# Flavodoxin minibinder: substitutions and their predicted effects

The target is flavodoxin from Alphaproteobacteria, and the binder is a 72-residue minibinder. No laboratory measurement enters this note: structures and binding outcomes alike are computational predictions.

Target sequence: MTKVLVVYYSRTGHTRQIAEAIASACGGDLEAILEPRSRMGVFGFIRSVIESLWESVAEIAPSKKSPGDYDLVILGTPVWAGNMSSPMRAYIRRYRERLPRVAFFCSLIGANPDKALPKMAAACGKDAAATLEVRESELQAGAHTAKISDFLKSIEL

Starting binder sequence: DEEAKAALLAAMYQANLEEGTSPDEAQRFVDYFDSVGAAETFLEKVKNGDDSTEDYGQEVIDRFMAEEAAAQ

In silico complex, binder last:
């Protein structure tokens, strides 16, 4: 049995919903990236977009689960300005040396360049075993379930 | 930085729509934010990690709302 950890950052709950569905489908554990500074509201969103564009590294709380205890870590982030969130960048920077095999997912609103996934691989220093993109419209329509099934099948989960 | 300013204004418009603001009012706020130099001030605060960014944004909202009320 592959031991899976799903690590995610979520501002408004969309990425969390995807992460929960993935963990439920594969029997994985969940880890939310927590930070002391709120990003809620219009200006919290704007700051988040700018920090992603500028590749900033957020301040985050220590993780409760060690990624080194798992066979696979699935990393999930919203995509803003074509890039990963600054909390996810901080997580990868902090735990890079303990990451086992990785896979990525992201949530996004519109058509964006796919800069985020290559930049996540570069930050981890390794290629993802699989990637998943879920648009917020797909999440609202429930189409994400089939995409999650395909994603997990591609990594034999 | 023109790319960052464009991203800021686009994010602002979208966030206002998601909060239920009409497209016309959202665009008027975005135009106001740009016209008073607030976009540049906001970007500088984000660049410097200044914790006052949300308070500053609220000041600009309050001013915009006061000017909108006076124009009616």
């Amino acid at each position: 049995m592959t031991k899976v950890l799903v690590v995610y950052y979520s501002r408004t709950g969309h990425t969390r919903q995807i992460a929960e569905a993935i963990a439920s489908a594969c029997g994985g554990d969940l880890e939310a990236i927590l930070e002391p500074r709120s990003r809620m509201g219009v200006f919290g969103f704007i700051r988040s977009v700018i920090e992603s564009l500028w590749e900033s590294v957020a301040e985050i709380a220590p993780s409760k689960k060690s990624p080194g205890d798992y066979d696979l870590v699935i990393l999930g982030t919203p995509v803003w300005a074509g890039n990963m969130s600054s909390p996810m960048r901080a997580y990868i920077r902090r735990y890079r040396e303990r990451l086992p095999r990785v896979a990525f997912f992201c949530s996004l609103i519109g058509a964006n360049p796919d800069k985020a996934l290559p930049k996540m691989a570069a930050a981890c220093g390794k290629d993802a075993a699989a990637t998943l993109e879920v648009r917020e419209s797909e999440l609202q329509a429930g189409a994400h379930t089939a995409k999650i099934s395909d994603f997990l099948k591609s990594i034999e989960l | 930085d023109e790319e960052a300013k464009a991203a800021l204004l686009a994010a602002m418009y979208q966030a206002n729509l998601e909060e239920g603001t009409s497209p016309d009012e959202a665009q008027r706020f975005v135009d106001y934010f740009d016209s008073v130099g607030a976009a540049e001030t906001f970007l500088e605060k984000v660049k410097n990690g200044d914790d006052s960014t949300e308070d500053y944004g609220q000041e600009v909202i309050d001013r915009f709302m006061a000017e909108e009320a006076a124009a009616q």

## Glu3Met, Ala4Ile and Ala11Asp

This design combines three substitutions in the binder's first helix, and it scores far below the starting design, which remains the running best. Glu3 packs against target Leu53, Ala4 against Trp54, and Ala11 against Phe45 and Val49. The variant has no reliably predicted placement, so its new contacts cannot be read. Asp11 may contribute to the loss, since it puts a charge where a small nonpolar side chain met nonpolar residues, but the three changes are not separated.

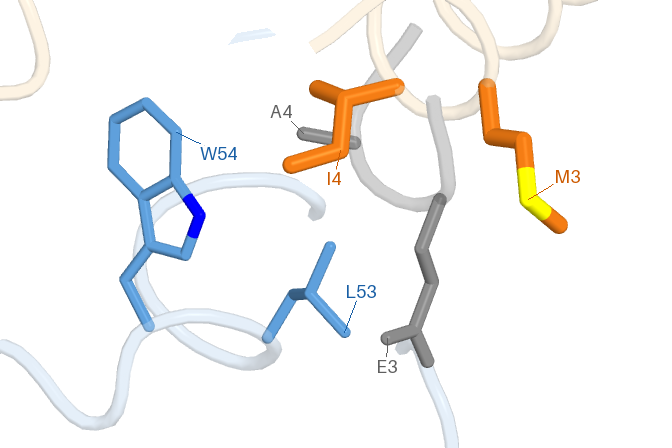
Close-up of Glu3Met and Ala4Ile with target residues Leu53 and Trp54; the old side chains are gray, the new ones orange and the target's residues blue. In every panel, a dashed line is a polar contact in that particular model; the description keeps to bonds found in a majority of the models.

## Asn16Ile, Phe42Leu and Asp51Asn

With these three substitutions the design is predicted to bind far worse than the running best, which stays unchanged. Phe42, in helix 3, packs on target Phe43 and Ile46; Asp51, in a loop, forms a salt bridge with Arg37; Asn16, in helix 1, only grazes Val42. Again the model settles on no dependable pose. One plausible factor is Asn51, which is neutral and cannot keep the charge pairing with Arg37.

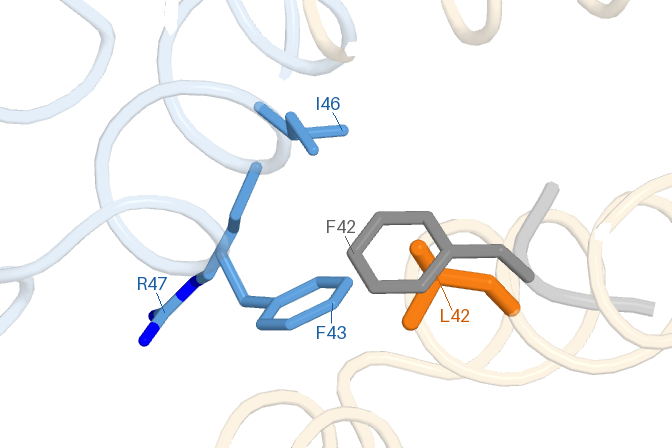
Close-up of Phe42Leu with target residues Phe43, Ile46 and Arg47.

## Ala7Leu, Leu8Ser and Glu54Lys

The design carrying these substitutions ranks far worse than the running best and is not carried forward. Leu8 sits in helix 1 against target Ile46, while neighboring Ala7 lightly touches Val49, Ile50 and Leu53. Glu54, in helix 4, has only slight contact with Phe43. The variant's pose is too uncertain to show what replaces these contacts. Ser8 is a likely contributor, being small and polar where Leu8 offered a nonpolar surface to Ile46.

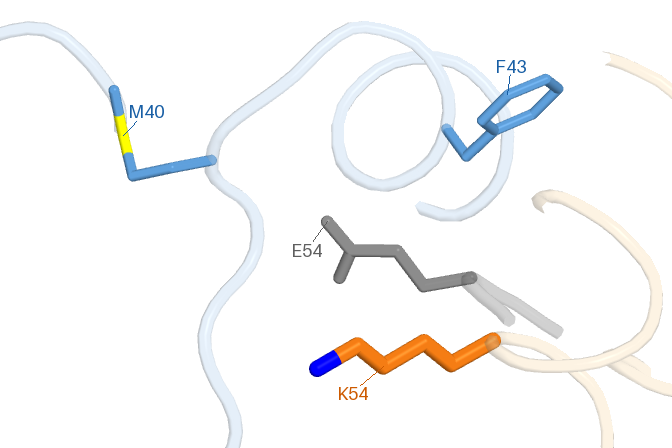
Close-up of Glu54Lys, laid onto the earlier design's pose, with target residues Met40 and Phe43.

## Leu43Met, Lys47Pro and Glu54Trp

Together, these substitutions are computed to be strongly unfavorable, and the running best stands. Leu43 and Lys47 both lie in helix 3: the first packs on target Ile50 and Trp54, the second on Trp54. Glu54 lightly touches Phe43 from helix 4. No trustworthy arrangement is predicted for the variant. Proline fits poorly inside a helix, so Pro47 may disturb the segment that carries both helix 3 contacts, though the other two changes could matter as well.

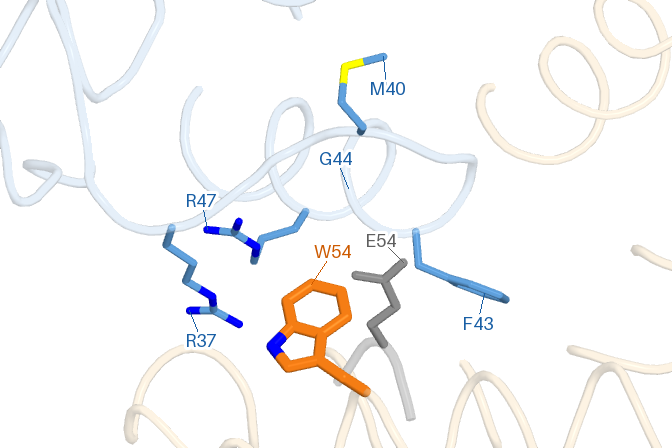
Close-up of Glu54Trp, laid onto the earlier design's pose, with target residues Arg37, Met40, Phe43, Gly44 and Arg47.

## Glu19Tyr, Asp50Glu and Gly57Val

This combination is predicted to bind much more weakly than the running best, which is kept. Glu19, in helix 1, packs on target Val42. Asp50, in a loop, hydrogen-bonds to Arg37 through its own backbone, and Gly57, in helix 4, sits lightly beside Phe43. The variant's position on the target is unresolved, and the earlier contacts alone do not explain which substitution is responsible.

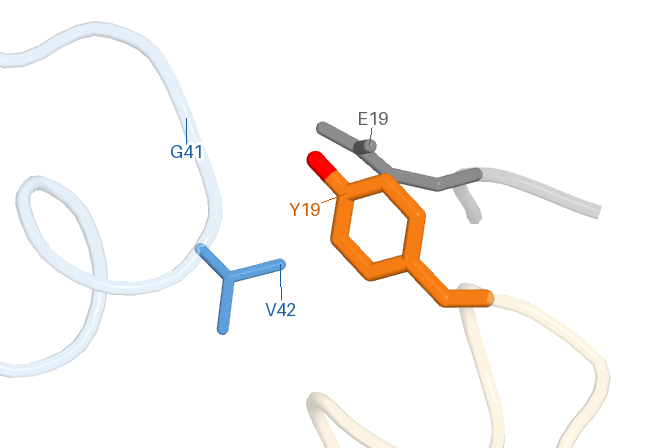
Close-up of Glu19Tyr with target residues Gly41 and Val42.

## Glu3Val, Asn16His and Gly57Ile

Carrying these three substitutions, the design scores far below the running best, so none is retained. Glu3 packs on target Leu53, Asn16 grazes Val42, and Gly57 makes slight contact with Phe43. The predicted placement is once more unreliable. Ile57 may crowd the surface near Phe43, because it adds a branched side chain where glycine has none; the effects of Val3 and His16 remain mixed in with it.

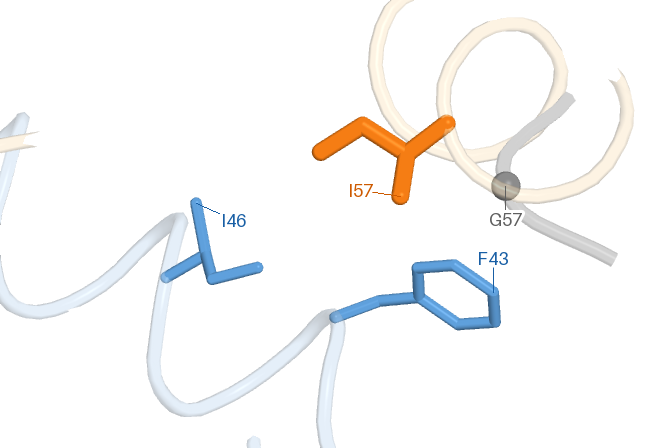
Close-up of Gly57Ile with target residues Phe43 and Ile46.

## Leu8Met, Ala11Gly and Val46Pro

The running best holds its place: this design ranks far worse. In helix 1, Leu8 packs on target Ile46 and Ala11 on Phe45 and Val49. In helix 3, Val46 packs on Arg47, Ile50 and Trp54. The model offers no firm pose for the variant. A proline at position 46, within the helix, is a reasonable suspect, although the two helix 1 substitutions are not excluded.

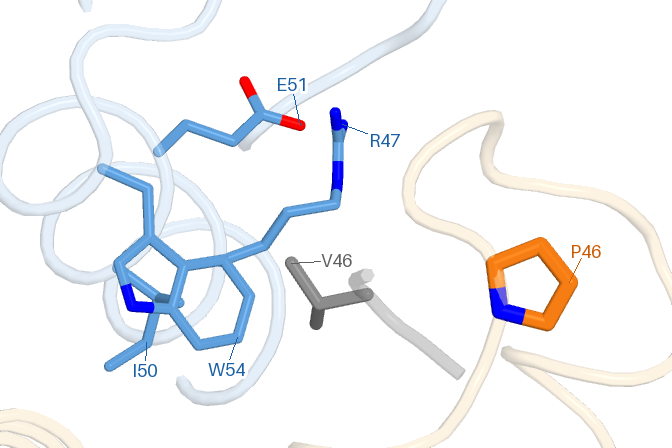
Close-up of Val46Pro, laid onto the earlier design's pose, with target residues Arg47, Ile50, Glu51 and Trp54.

## Ile61Tyr

This single substitution is computed to be favorable, and it is carried forward in a new running best. Residue 61 lies in helix 4 and packs on target Phe43 both before and after the change. Elsewhere, the backbone hydrogen bond from Asp50 to Arg37 disappears, yet the design still scores above its predecessor. Tyr61 probably helps by presenting a larger, aromatic surface to the aromatic ring of Phe43.

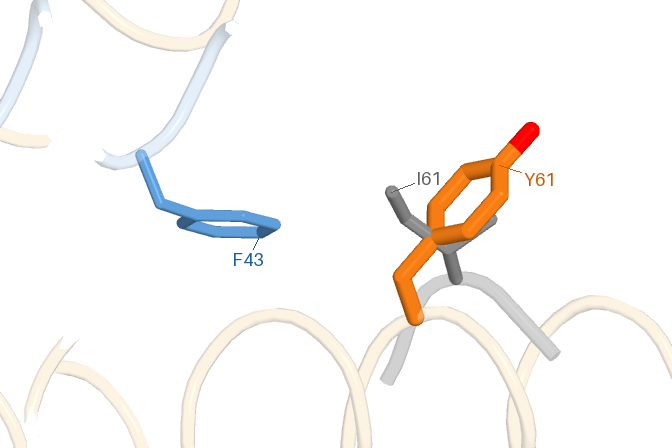
Close-up of Ile61Tyr with target residue Phe43.

## Met12Ala, Ala15Gly and Thr53Asp

Added to the design with Tyr61, these substitutions are predicted to bind better, and all three join the running best. In helix 1, Ala12 still packs on target Ile46, whereas Gly15 now only skims Val42 and Phe45. In helix 4, Thr53 had slight contact with Arg47; Asp53 forms a salt bridge with Arg37. Three further contacts appear: Ala11 with Ile46, Gln14 with Phe45, and a salt bridge from Glu18 to Arg11. The new charge pairing at Asp53 may account for part of the gain, but the substitutions are not tested separately.

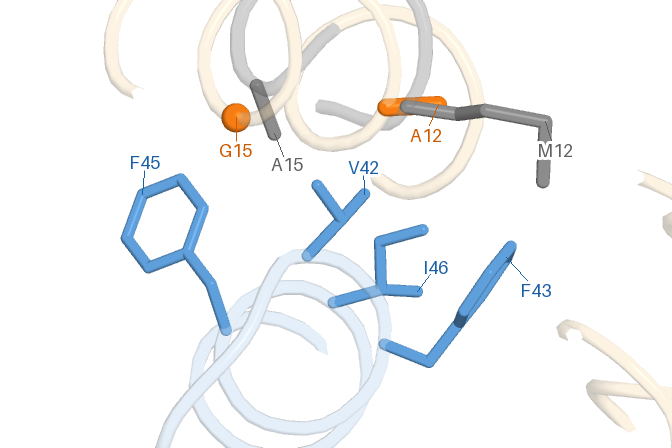
Close-up of Met12Ala and Ala15Gly with target residues Val42, Phe43, Phe45 and Ile46.

## Ala7Ile, Asn16Leu and Glu54Asp

This design scores level with the running best, and its substitutions are not adopted. Ile7 packs on target Leu53 and Leu16 on Val42, both more firmly than the residues they replace. By this stage Glu54 forms salt bridges with Arg37 and Arg47 and packs on Phe43, and Asp54 keeps all of these contacts. The side chain of Glu19 gains a hydrogen bond to the backbone of Val42, Val46 packs on Arg47, and Asp53 adds a salt bridge with Arg47. Against that, Glu3 loses Leu53 and Glu18 loses Arg11. The gains and losses may roughly cancel.

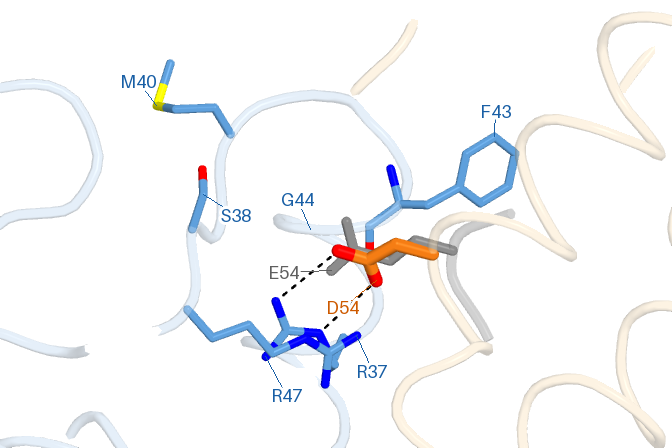
Close-up of Glu54Asp with target residues Arg37, Ser38, Met40, Phe43, Gly44 and Arg47.

## Glu18Met

On its own, this substitution leaves the predicted ranking essentially unchanged, and the running best keeps Glu18. The residue is in helix 1. Glu18 forms a salt bridge with target Arg11; Met18 gives that up and packs on Phe45 instead. The salt bridge therefore seems to add little to the prediction here.

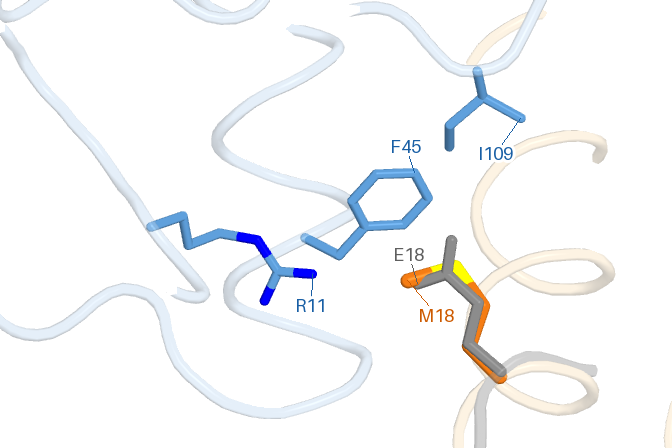
Close-up of Glu18Met with target residues Arg11, Phe45 and Ile109.

## Leu8Ile, Glu19Asp and Phe29Trp

These substitutions give a design that ranks far worse than the running best, so they are dropped. Ile8 packs on target Ile50 rather than Ile46. Asp19 retains only the light contact with Gly41 and Val42 that Glu19 had, and Trp29, in helix 2, still packs on Phe43. Other contacts rearrange: Phe42 gains Ile50 and Val46 gains Arg47, while Glu3 loses Leu53, Phe33 loses Phe43 and Val46 loses Trp54. The lost nonpolar packing may explain some of the drop, but not which substitution causes it.

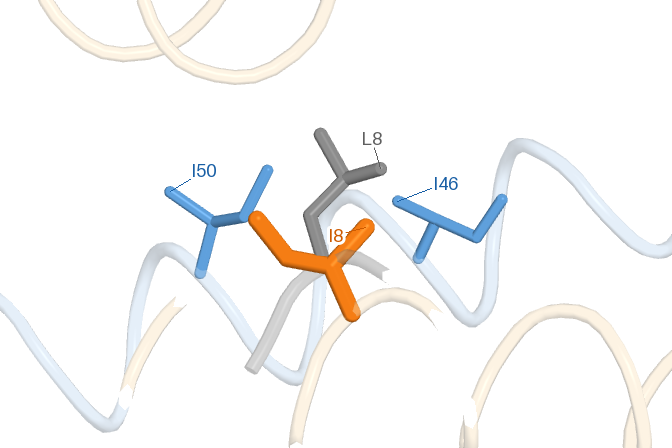
Close-up of Leu8Ile with target residues Ile46 and Ile50.

## Leu8Pro, Leu43Ile and Asp51Asn

This design is predicted to bind worse than the running best, by a plain margin, and is set aside. Pro8 moves from target Ile46 to Ile50, while Ile43 still packs on Ile50 and Trp54. Asp51 had a salt bridge, a backbone hydrogen bond and packing with Arg37; Asn51 keeps only a hydrogen bond. Phe42 gains Ile50 and Val46 gains Arg47, but Glu3 loses Leu53 and Val46 loses Trp54. Proline within helix 1 may be part of the cause.

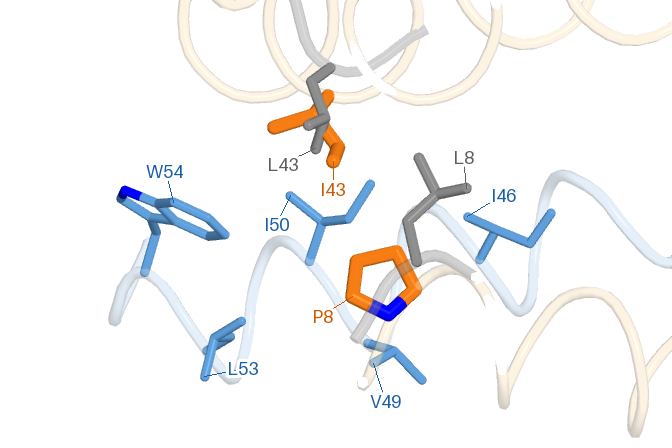
Close-up of Leu8Pro and Leu43Ile with target residues Ile46, Val49, Ile50, Leu53 and Trp54.

## Gly15Leu, Glu54Leu and Gly57Phe

The combination is computed to be highly unfavorable, leaving the running best in place. Gly15 and Gly57 make only light contacts, the former with target Val42 and Phe45, the latter with Phe43. Glu54 carries salt bridges to Arg37 and Arg47. No clear pose emerges for the variant. Leu54 cannot pair with the two arginines, which may weaken the design, though two bulky replacements for glycine accompany it.

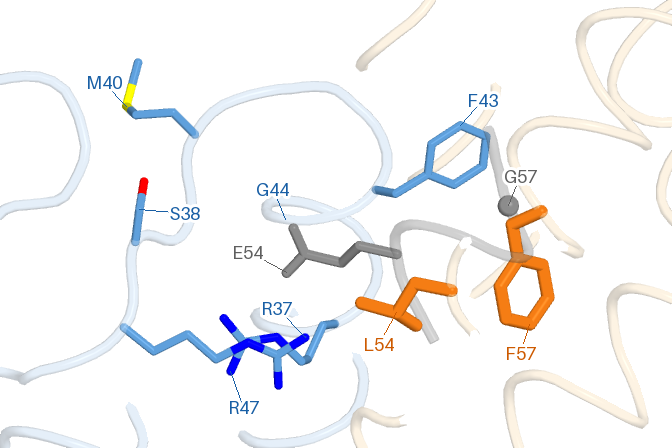
Close-up of Glu54Leu and Gly57Phe, laid onto the earlier design's pose, with target residues Arg37, Ser38, Met40, Phe43, Gly44 and Arg47.

## Glu18Ser

This lone substitution makes no appreciable difference to the predicted ranking, and Glu18 stays in the running best. Ser18 loses the salt bridge with target Arg11 and finds no lasting contact in its place. As with Met18, the result suggests that the pairing with Arg11 counts for little.

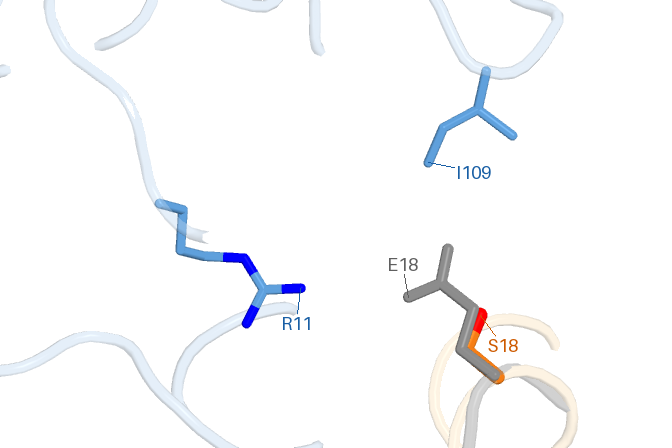
Close-up of Glu18Ser with target residues Arg11 and Ile109.

## Glu2Pro, Glu18Met and Asp51Pro

This design scores above the running best and replaces it, carrying all three substitutions forward. Pro2, near the start of helix 1, has no lasting contact with the target, and neither did Glu2. Met18 exchanges the salt bridge with Arg11 for packing on Phe45, a swap that changed little on its own. Pro51 merely brushes Arg37, losing the stronger contacts of Asp51. Asp1 gains a hydrogen bond with Trp54. The contacts do not fully explain the improvement; Pro2 and Pro51 may help by stiffening the binder's backbone.

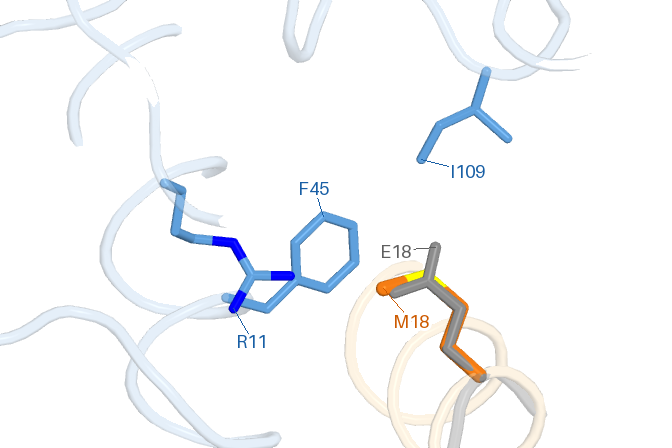
Close-up of Glu18Met with target residues Arg11, Phe45 and Ile109.

## Ala11Leu, Pro51Asp and Glu54Gln

Here the design is predicted to bind far more weakly than the running best, which is retained. Leu11 packs on the same target residues as Ala11: Phe45, Ile46 and Val49. Asp51 regains a backbone hydrogen bond to Arg37 and packs on it. Gln54 still packs on Phe43 and Gly44, but its side chain bonds to the backbone of Ser38 instead of forming salt bridges with Arg37 and Arg47. Packing by Ala12 on Ile46, and by Gln14 and Met18 on Phe45, is also lost. Glutamine's lack of charge is one likely factor.

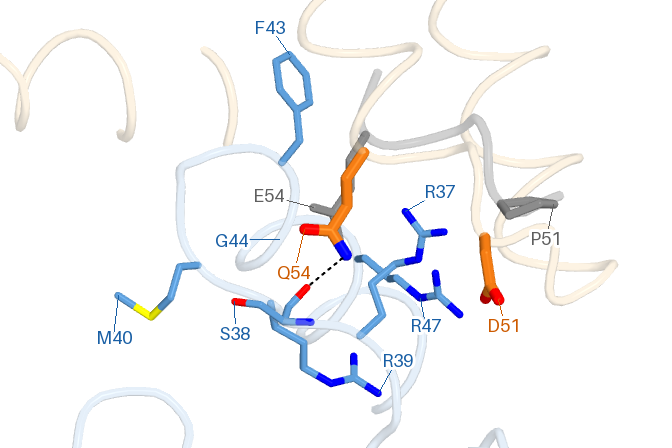
Close-up of Glu54Gln and Pro51Asp with target residues Arg37, Ser38, Arg39, Met40, Phe43, Gly44 and Arg47.

## The overall best design

The best design carries Glu2Pro, Met12Ala, Ala15Gly, Glu18Met, Asp51Pro, Thr53Asp and Ile61Tyr. It ranks far better than the starting design, and its predicted placement is confident.

Final binder sequence: DPEAKAALLAAAYQGNLMEGTSPDEAQRFVDYFDSVGAAETFLEKVKNGDPSDEDYGQEVYDRFMAEEAAAQ

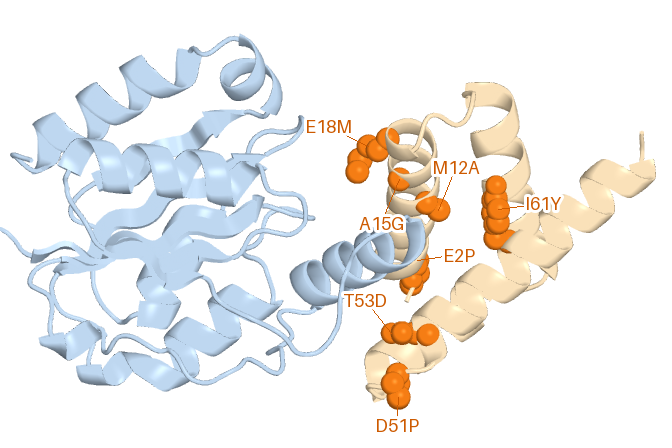
The whole final complex, with the target in pale blue, the binder in pale orange and the side chains that differ from the start as orange spheres.

## What this target wants from a binder

The predictions favor a mainly nonpolar surface against the target helix spanning Val42 to Trp54. Leu8 in helix 1 and Phe42, Leu43 and Val46 in helix 3 carry much of it. Every replacement tried at these positions belongs to a lower-ranking design, though always alongside other changes. Phe29 and Phe33 add aromatic packing on Phe43, and Tyr61 is the clearest gain there, because it was tested alone.

Small residues appear to suit helix 1 where it lies close to the target. Ala11 is best left as it is, since designs with Asp, Gly or Leu there all rank far worse, and Ala12 and Gly15 arrive together in an improved design. Gly57 also looks worth keeping: Val, Ile and Phe each appear in much poorer designs, again never alone.

Near Arg37 and Arg47, the predictions favor acidic side chains at positions 53 and 54. Asp54 holds its ground in a mixed design, whereas Lys, Trp, Leu and Gln all occur in far weaker ones. Position 18 is tolerant, with Glu, Met and Ser nearly equivalent when changed singly. Proline is best avoided inside helices 1 and 3, yet it is accepted at positions 2 and 51 in the best design, where its separate contribution remains unknown.